# Side-chain swaps in a nanobody designed against CyaY

The target is the iron-sulfur cluster assembly protein CyaY from Rickettsia peacockii.

Target sequence: MNNSEFSKIAETTIAYIAEKIEEQDKEASIDVDLQGDILNLDTDKGVYVINKQSAAKEIWLSSPVSGPYHFCYEQGKWTNRAGLELMAILTEELNIKFDTRPT

Starting nanobody, numbered sequentially along the chain: EVQLVESGGGVVQPGGSLRLSCAASGFIFSSYVLYWYRQAAGIERELIAAINVRGYTDYVDSVKGRFTISRDNSENTMYLQMNSLRAEDTGLYYCARISRGRRRREPGEPLISWGQGTLVTVSS

A model of the two together, with the target as the first chain:
């Protein structure tokens, strides 16, 4: 995957996450701030930071609950070396439902 | 006022070690995610290490196993222990504070607050 393809997919993913959180967080308990390609989620558990890392072609997640992760885009999904999926971690920790794209 | 002041840079031989410090003031240090970036000549500033509010750390592959990020919330200081230094590690090293959510960010506050940098030179 080239840099241009990675950037488009990563930015689309990060924007999608922000959209779904704002859509579903009816009580505004998560303070969402997306600027450029860095997404901050300020929660009662702490601050999540989600950003693209272009040199490595990864999305990085810094979770205040479970720690940091590096995800590569493989077969329509953002997956780390342990086989964990970005969306699954966010679902588990934030109670946000994401559409079932294999992404 | 948010201030981040890096120190500990210098000239070192390949294979040597340095410890960088980032002294912070003007904010509640323990509540923020912190990063180390570096910038070599002719290259854009790159993220190399991260530490979150719970102390979880992360590194780019090129420094993993050689560099250790840490924080001391009682001293309002972040550290980068750099071992097994290489010529490719030469550059300006910046500490960075990542802002919190939009509702907690002050007007005009940037997403990333930067220090001034400390120079590390690895020379044979």

All structures and outcomes here come from comparing computed interfaces, not from measurement.

## Trial 1: I98→V/S99→M

If I98→V/S99→M is made, the binder is predicted to bind the target far worse. In the starting CDR3, I98 rests on target V49, and S99 hydrogen-bonds to target N40 through both backbone and side chain. The variant cannot be placed reliably, so its contacts are unknown. Valine shortens a hydrophobic side chain and methionine removes a hydroxyl; either could hurt. The start remains the running best.

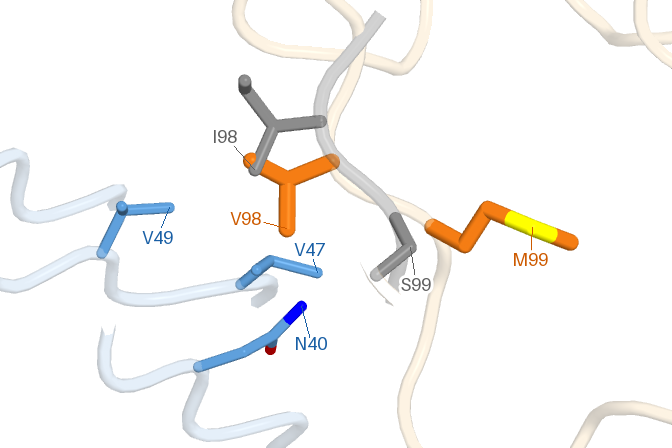
I98→V/S99→M, with old side chains in gray, new ones in orange, and target N40, V47 and V49 in blue. In every panel, a dashed line is a polar contact in that particular model; the description keeps to bonds found in a majority of the models.

## Trial 2: G101→S/R105→F

G101→S/R105→F appears highly detrimental to predicted binding and is dropped. In CDR3, the G101 backbone hydrogen-bonds to target D42, while R105 forms a salt bridge with target D33. No dependable arrangement emerges after the swaps. Phenylalanine cannot pair with a carboxylate, and serine may restrict a backbone shape that glycine allows.

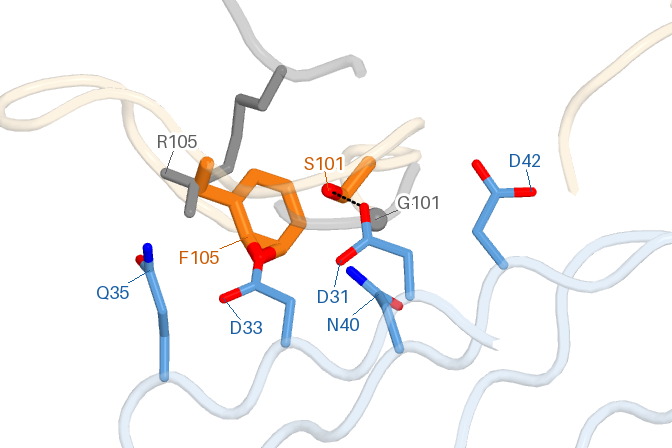
G101→S/R105→F beside target D31, D33, Q35, N40 and D42.

## Trial 3: Y56→R/R100→W/R104→K

With Y56→R/R100→W/R104→K, this binder is expected to grip the target far worse, so we keep the start. Y56 in CDR2 lies along target S66, G67 and P68, and both CDR3 arginines pair with target D42. The variant's position is uncertain, but losing a flat ring against proline, or a charge beside aspartate, could account for the drop.

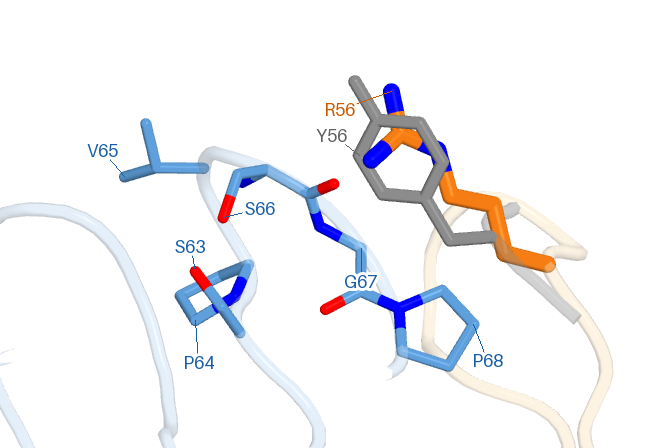
Y56→R beside the target loop from S63 to P68.

## Trial 4: Y35→F/N52→R

The short version for Y35→F/N52→R: likely much worse binding in the prediction, and the pair is discarded. Y35 in CDR1 hydrogen-bonds to target N51, and N52 in CDR2 to the backbone of target S63. Phenylalanine lacks the hydroxyl, and arginine may be too long for the asparagine's place. Without a trustworthy complex or single swaps, this trial cannot separate the two.

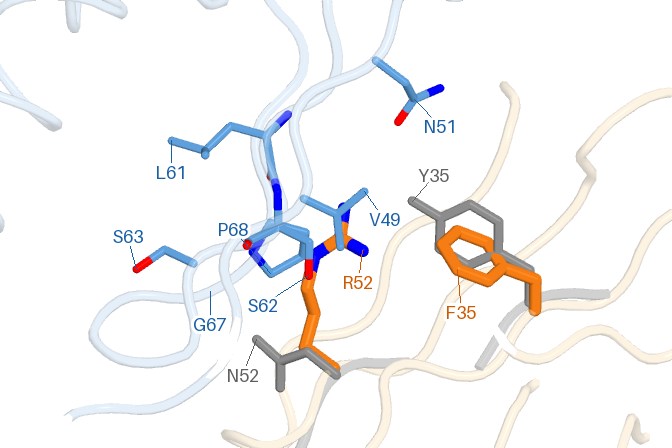
Y35→F/N52→R laid onto the earlier design's pose, near target V49, N51, S62 and S63.

## Trial 5: N52→Y/R103→M/R105→Y

Consider N52→Y/R103→M/R105→Y, which sharply worsens modelled binding and is not kept. Besides N52 at target S63, it replaces R103, which hydrogen-bonds to target A28 and D31, and R105, the partner of target D33. The new contacts are unresolved, though taking two positive charges away from an acidic strand is plausibly costly.

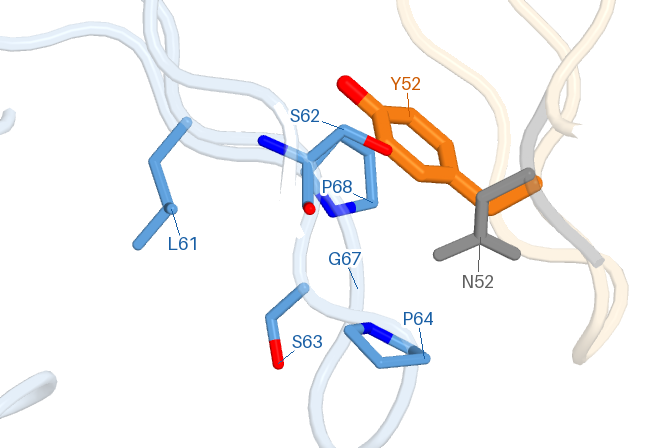
N52→Y laid onto the earlier design's pose, near target S62, S63, P64 and P68.

## Trial 6: N52→K/R102→Y

According to the prediction, the N52→K/R102→Y variant binds far worse than the running best, which stands. Binder R102 lies against target D33 and hydrogen-bonds through its backbone to target D31; the variant finds no clear seat. Three larger residues at binder position 52 have now fared badly, which suggests limited room there, though each came with other swaps.

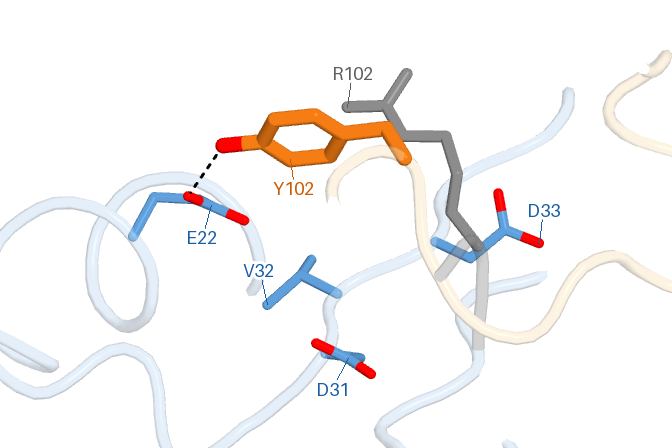
R102→Y beside target E22, D31, V32 and D33.

## Trial 7: Y35→F/P110→N/L111→I

If Y35→F/P110→N/L111→I is made, the binder is predicted to bind far better, and this becomes the running best. In CDR3, L111 touches target Q35 and I38. I111 keeps both, reaches target D33 and N40, and adds a backbone hydrogen bond to target Q35. N110 only grazes that glutamine, where proline has no steady contact, and binder S99 gains a hydrogen bond to target D33.

There are losses too. Binder F35 gives up the hydrogen bond to target N51, merely brushing it and V49, while binder R54 and R104 stop packing against target P64 and D42, respectively. My reading is that β-branched isoleucine, with the neighbouring proline gone, lets CDR3 settle along the target's strands, but no swap is isolated. Since F35 is tolerated here, N52→R becomes the likelier culprit in trial 4.

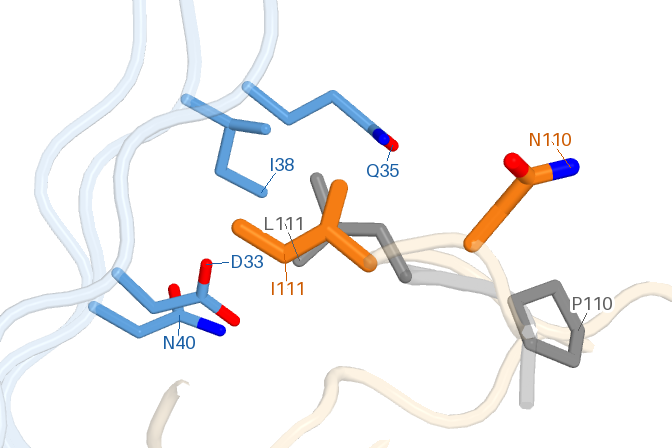
P110→N/L111→I beside target D33, Q35, I38 and N40.

## Trial 8: Y56→P/R103→Y

Y56→P/R103→Y appears very damaging to computed binding, and neither swap is carried forward. In the running best, Y56 covers target G67 and P68, and R103 makes a salt bridge with target D31. The variant's placement is unreliable. Proline removes the aromatic face and may distort CDR2, while tyrosine cannot supply the arginine's charge.

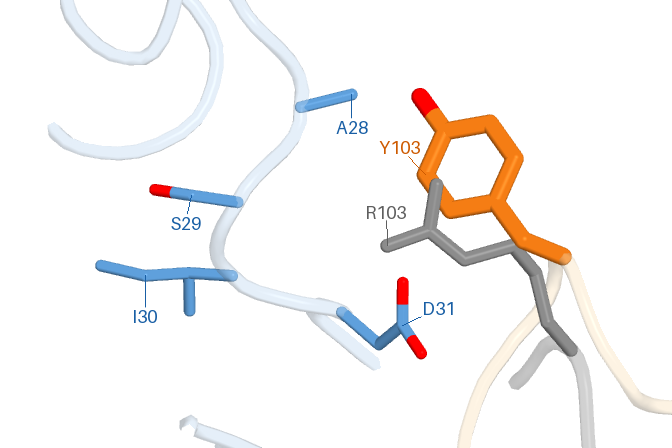
R103→Y beside target A28, S29, I30 and D31.

## Trial 9: S99→R/R100→V

With S99→R/R100→V, the modelled binder grips the target far worse, and the pair is dropped. Binder S99 hydrogen-bonds to target D33 and N40, while R100 lies on target V47 and pairs with D42. No convincing complex replaces this one. Valine forfeits the salt bridge, and arginine probably does not fit where a small hydroxyl serves two partners.

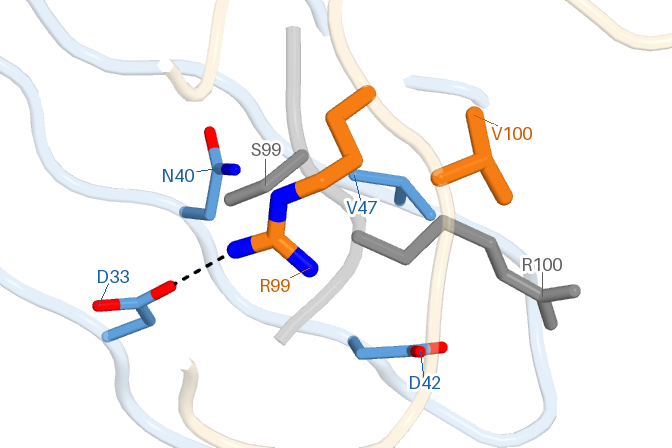
S99→R/R100→V beside target D33, N40, D42 and V47.

## Trial 10: S99→R/G101→H

The short version for S99→R/G101→H: much worse expected binding, and the running best is unchanged. Binder G101 now only skims target D31, D33 and D42, and the variant's contacts cannot be read. R100 is intact this time, so adding positive charge near these acids is evidently not enough. Two bulky side chains in place of small ones may crowd the loop off the sheet.

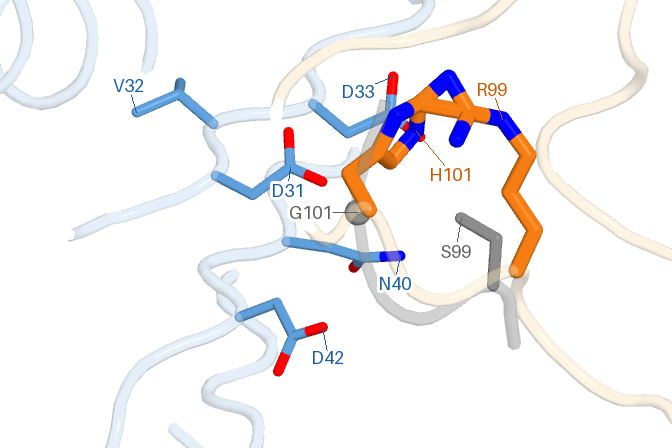
S99→R/G101→H laid onto the earlier design's pose, near target D31, D33, N40 and D42.

## Trial 11: R100→T/P107→R/N110→P

Consider R100→T/P107→R/N110→P, which greatly weakens predicted binding and is set aside. Binder P107 has no steady contact and N110 only a glancing one with target Q35, so the obvious loss is the salt bridge from R100 to target D42. The variant's geometry is uncertain, however, and moving a proline could also reshape CDR3.

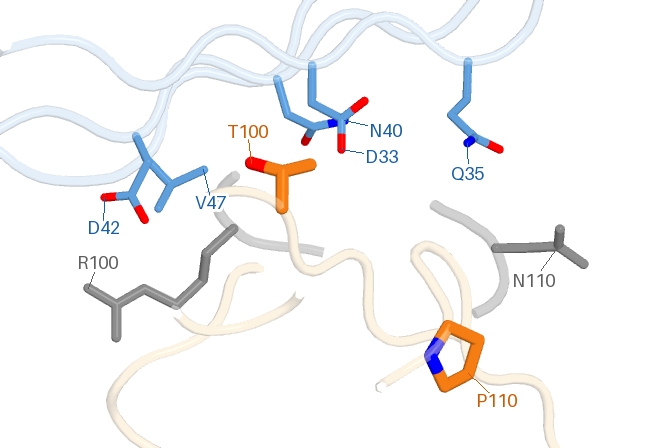
R100→T/N110→P beside target D33, Q35, N40, D42 and V47.

## Trial 12: V33→L/D58→Y/R104→H

According to the prediction, the V33→L/D58→Y/R104→H variant binds far worse than the running best, which we keep. Binder V33 sits against target V49, whereas the larger leucine only brushes it. Binder D58 contacts target W60, P68 and H70 and hydrogen-bonds to that histidine; tyrosine lies on target S62, G67 and P68 instead. Binder H104 loses the arginine's salt bridge with target D42.

Elsewhere, binder G101 regains its backbone hydrogen bond to target D42, but binder L47 and S99 lose theirs to target Q53 and D33, respectively, and Y56 comes off target P68. Such scattered changes suggest that the whole binder shifts.

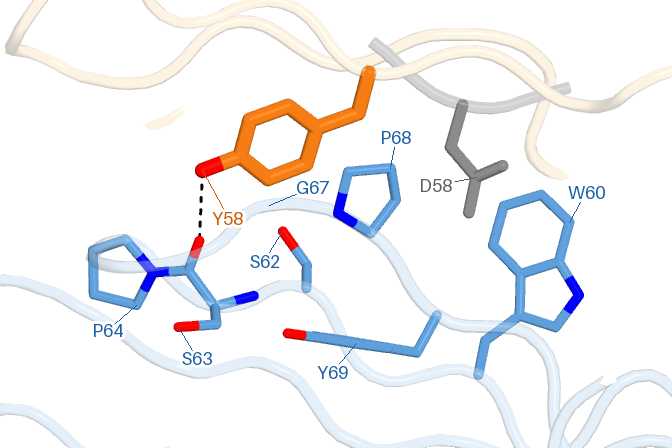
D58→Y beside target W60, S62, G67, P68 and Y69.

## Trial 13: R102→G/R105→K

If R102→G/R105→K is made, the binder is expected to bind far worse, so both arginines stay. Both meet target D33, R102 by packing and R105 by a salt bridge, and the variant has no well-defined placement. Glycine removes the packing and may loosen the loop. Lysine keeps the charge but lacks arginine's forked hydrogen-bonding group.

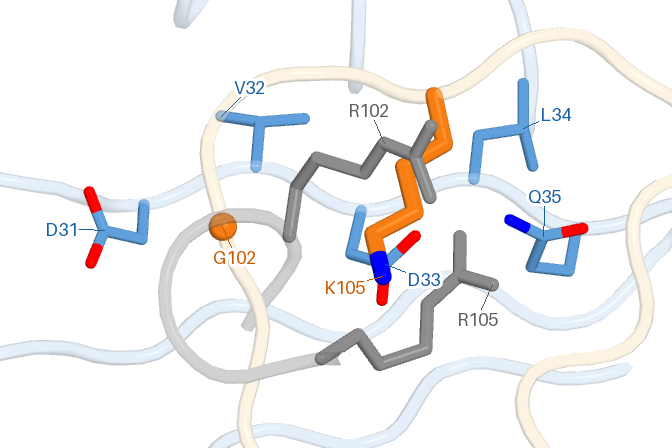
R102→G/R105→K beside the target stretch from D31 to Q35.

## Trial 14: I98→L/S99→D/G101→H

I98→L/S99→D/G101→H appears strongly detrimental to modelled binding and is discarded. With no credible complex to inspect, I suspect the aspartate, which puts a negative charge where binder S99 hydrogen-bonds to target D33. Leucine may also fit target V49 less well than isoleucine does, and histidine again adds bulk in place of glycine.

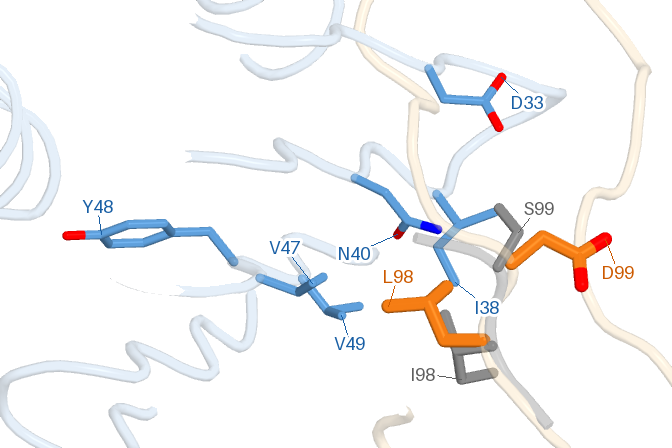
I98→L/S99→D laid onto the earlier design's pose, near target D33, I38, N40 and V49.

## Trial 15: Y56→R/I111→Y

With Y56→R/I111→Y, this binder is predicted to grip the target far worse, and the running best holds. Binder I111 nestles among target D33, Q35, I38 and N40, where tyrosine may be too large. Y56→R again removes the ring from target G67 and P68. Either could explain why the variant cannot be positioned with confidence.

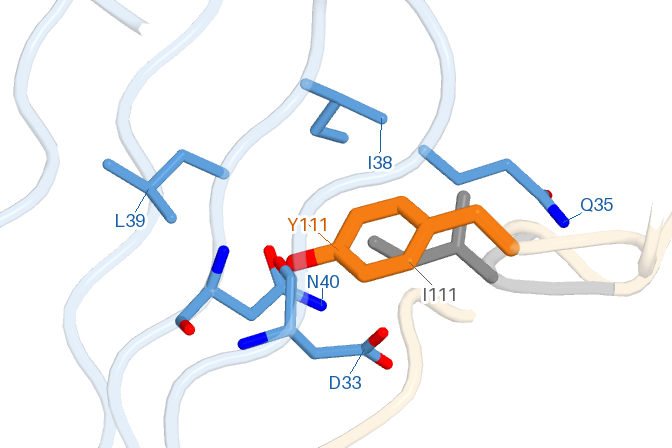
I111→Y laid onto the earlier design's pose, near target D33, Q35, I38 and N40.

## Trial 16: S31→E/R54→N

The short version for S31→E/R54→N: likely better binding, as computed, and a new running best. In CDR2, R54 only grazes target P64, whereas N54 hydrogen-bonds to its backbone. A short amide may suit that distance better than a long, flexible arginine. Binder position 31 makes no steady contact as serine or glutamate, so contacts cannot explain any part it plays, and the swaps are not tried separately.

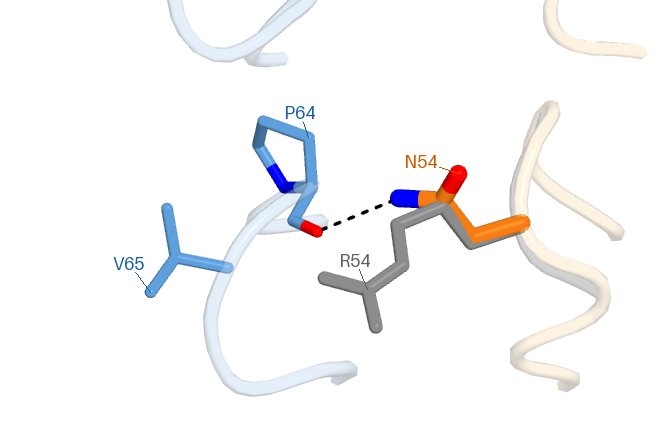
R54→N beside target P64 and V65.

## The best design and what CyaY wants

The best design overall carries S31→E/Y35→F/R54→N/P110→N/L111→I, from trials 7 and 16. It is predicted to bind far better than the start, with moderate confidence in its interface.

Final sequence: EVQLVESGGGVVQPGGSLRLSCAASGFIFSEYVLFWYRQAAGIERELIAAINVNGYTDYVDSVKGRFTISRDNSENTMYLQMNSLRAEDTGLYYCARISRGRRRREPGENIISWGQGTLVTVSS

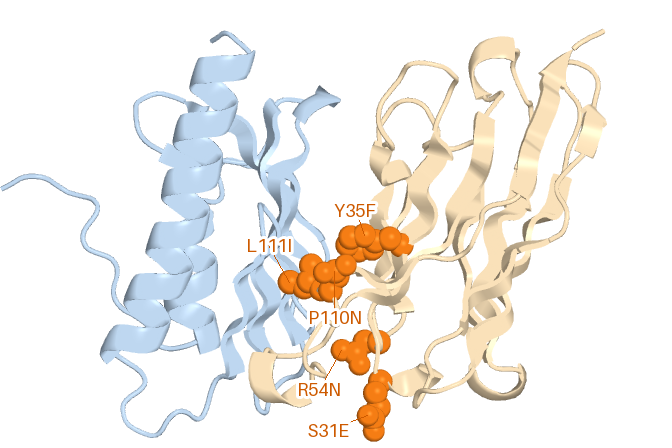
The whole final complex, with the target in pale blue, the binder in pale orange, and side chains that differ from the start as orange spheres.

The predictions favor an arginine-rich CDR3, with R100, R102, R103 and R105 facing the target's acidic D31, D33 and D42. Small residues accompany them: a serine at 99 to hydrogen-bond with target D33 and N40, and a glycine at 101. Compact, branched side chains cover the adjoining sheet, with binder V33 and I98 on target V49, and binder I111 and I112 on target I38.

Along the target loop from S63 to P68, the predictions favor short amides at binder positions 52 and 54 and an aromatic ring at 56. Beyond it, binder L47, D58 and V60 gather around target W60, while the acidic binder residues D58 and D61 engage target H70 and R81, respectively.

The changes to avoid, as modelled, are stripping the CDR3 arginines, putting an acid at 99, removing the ring at 56, and adding bulk at binder positions 52, 58, 99, 101 or 111. Every trial combines swaps, so these preferences are inferences, firmest where several different replacements point the same way.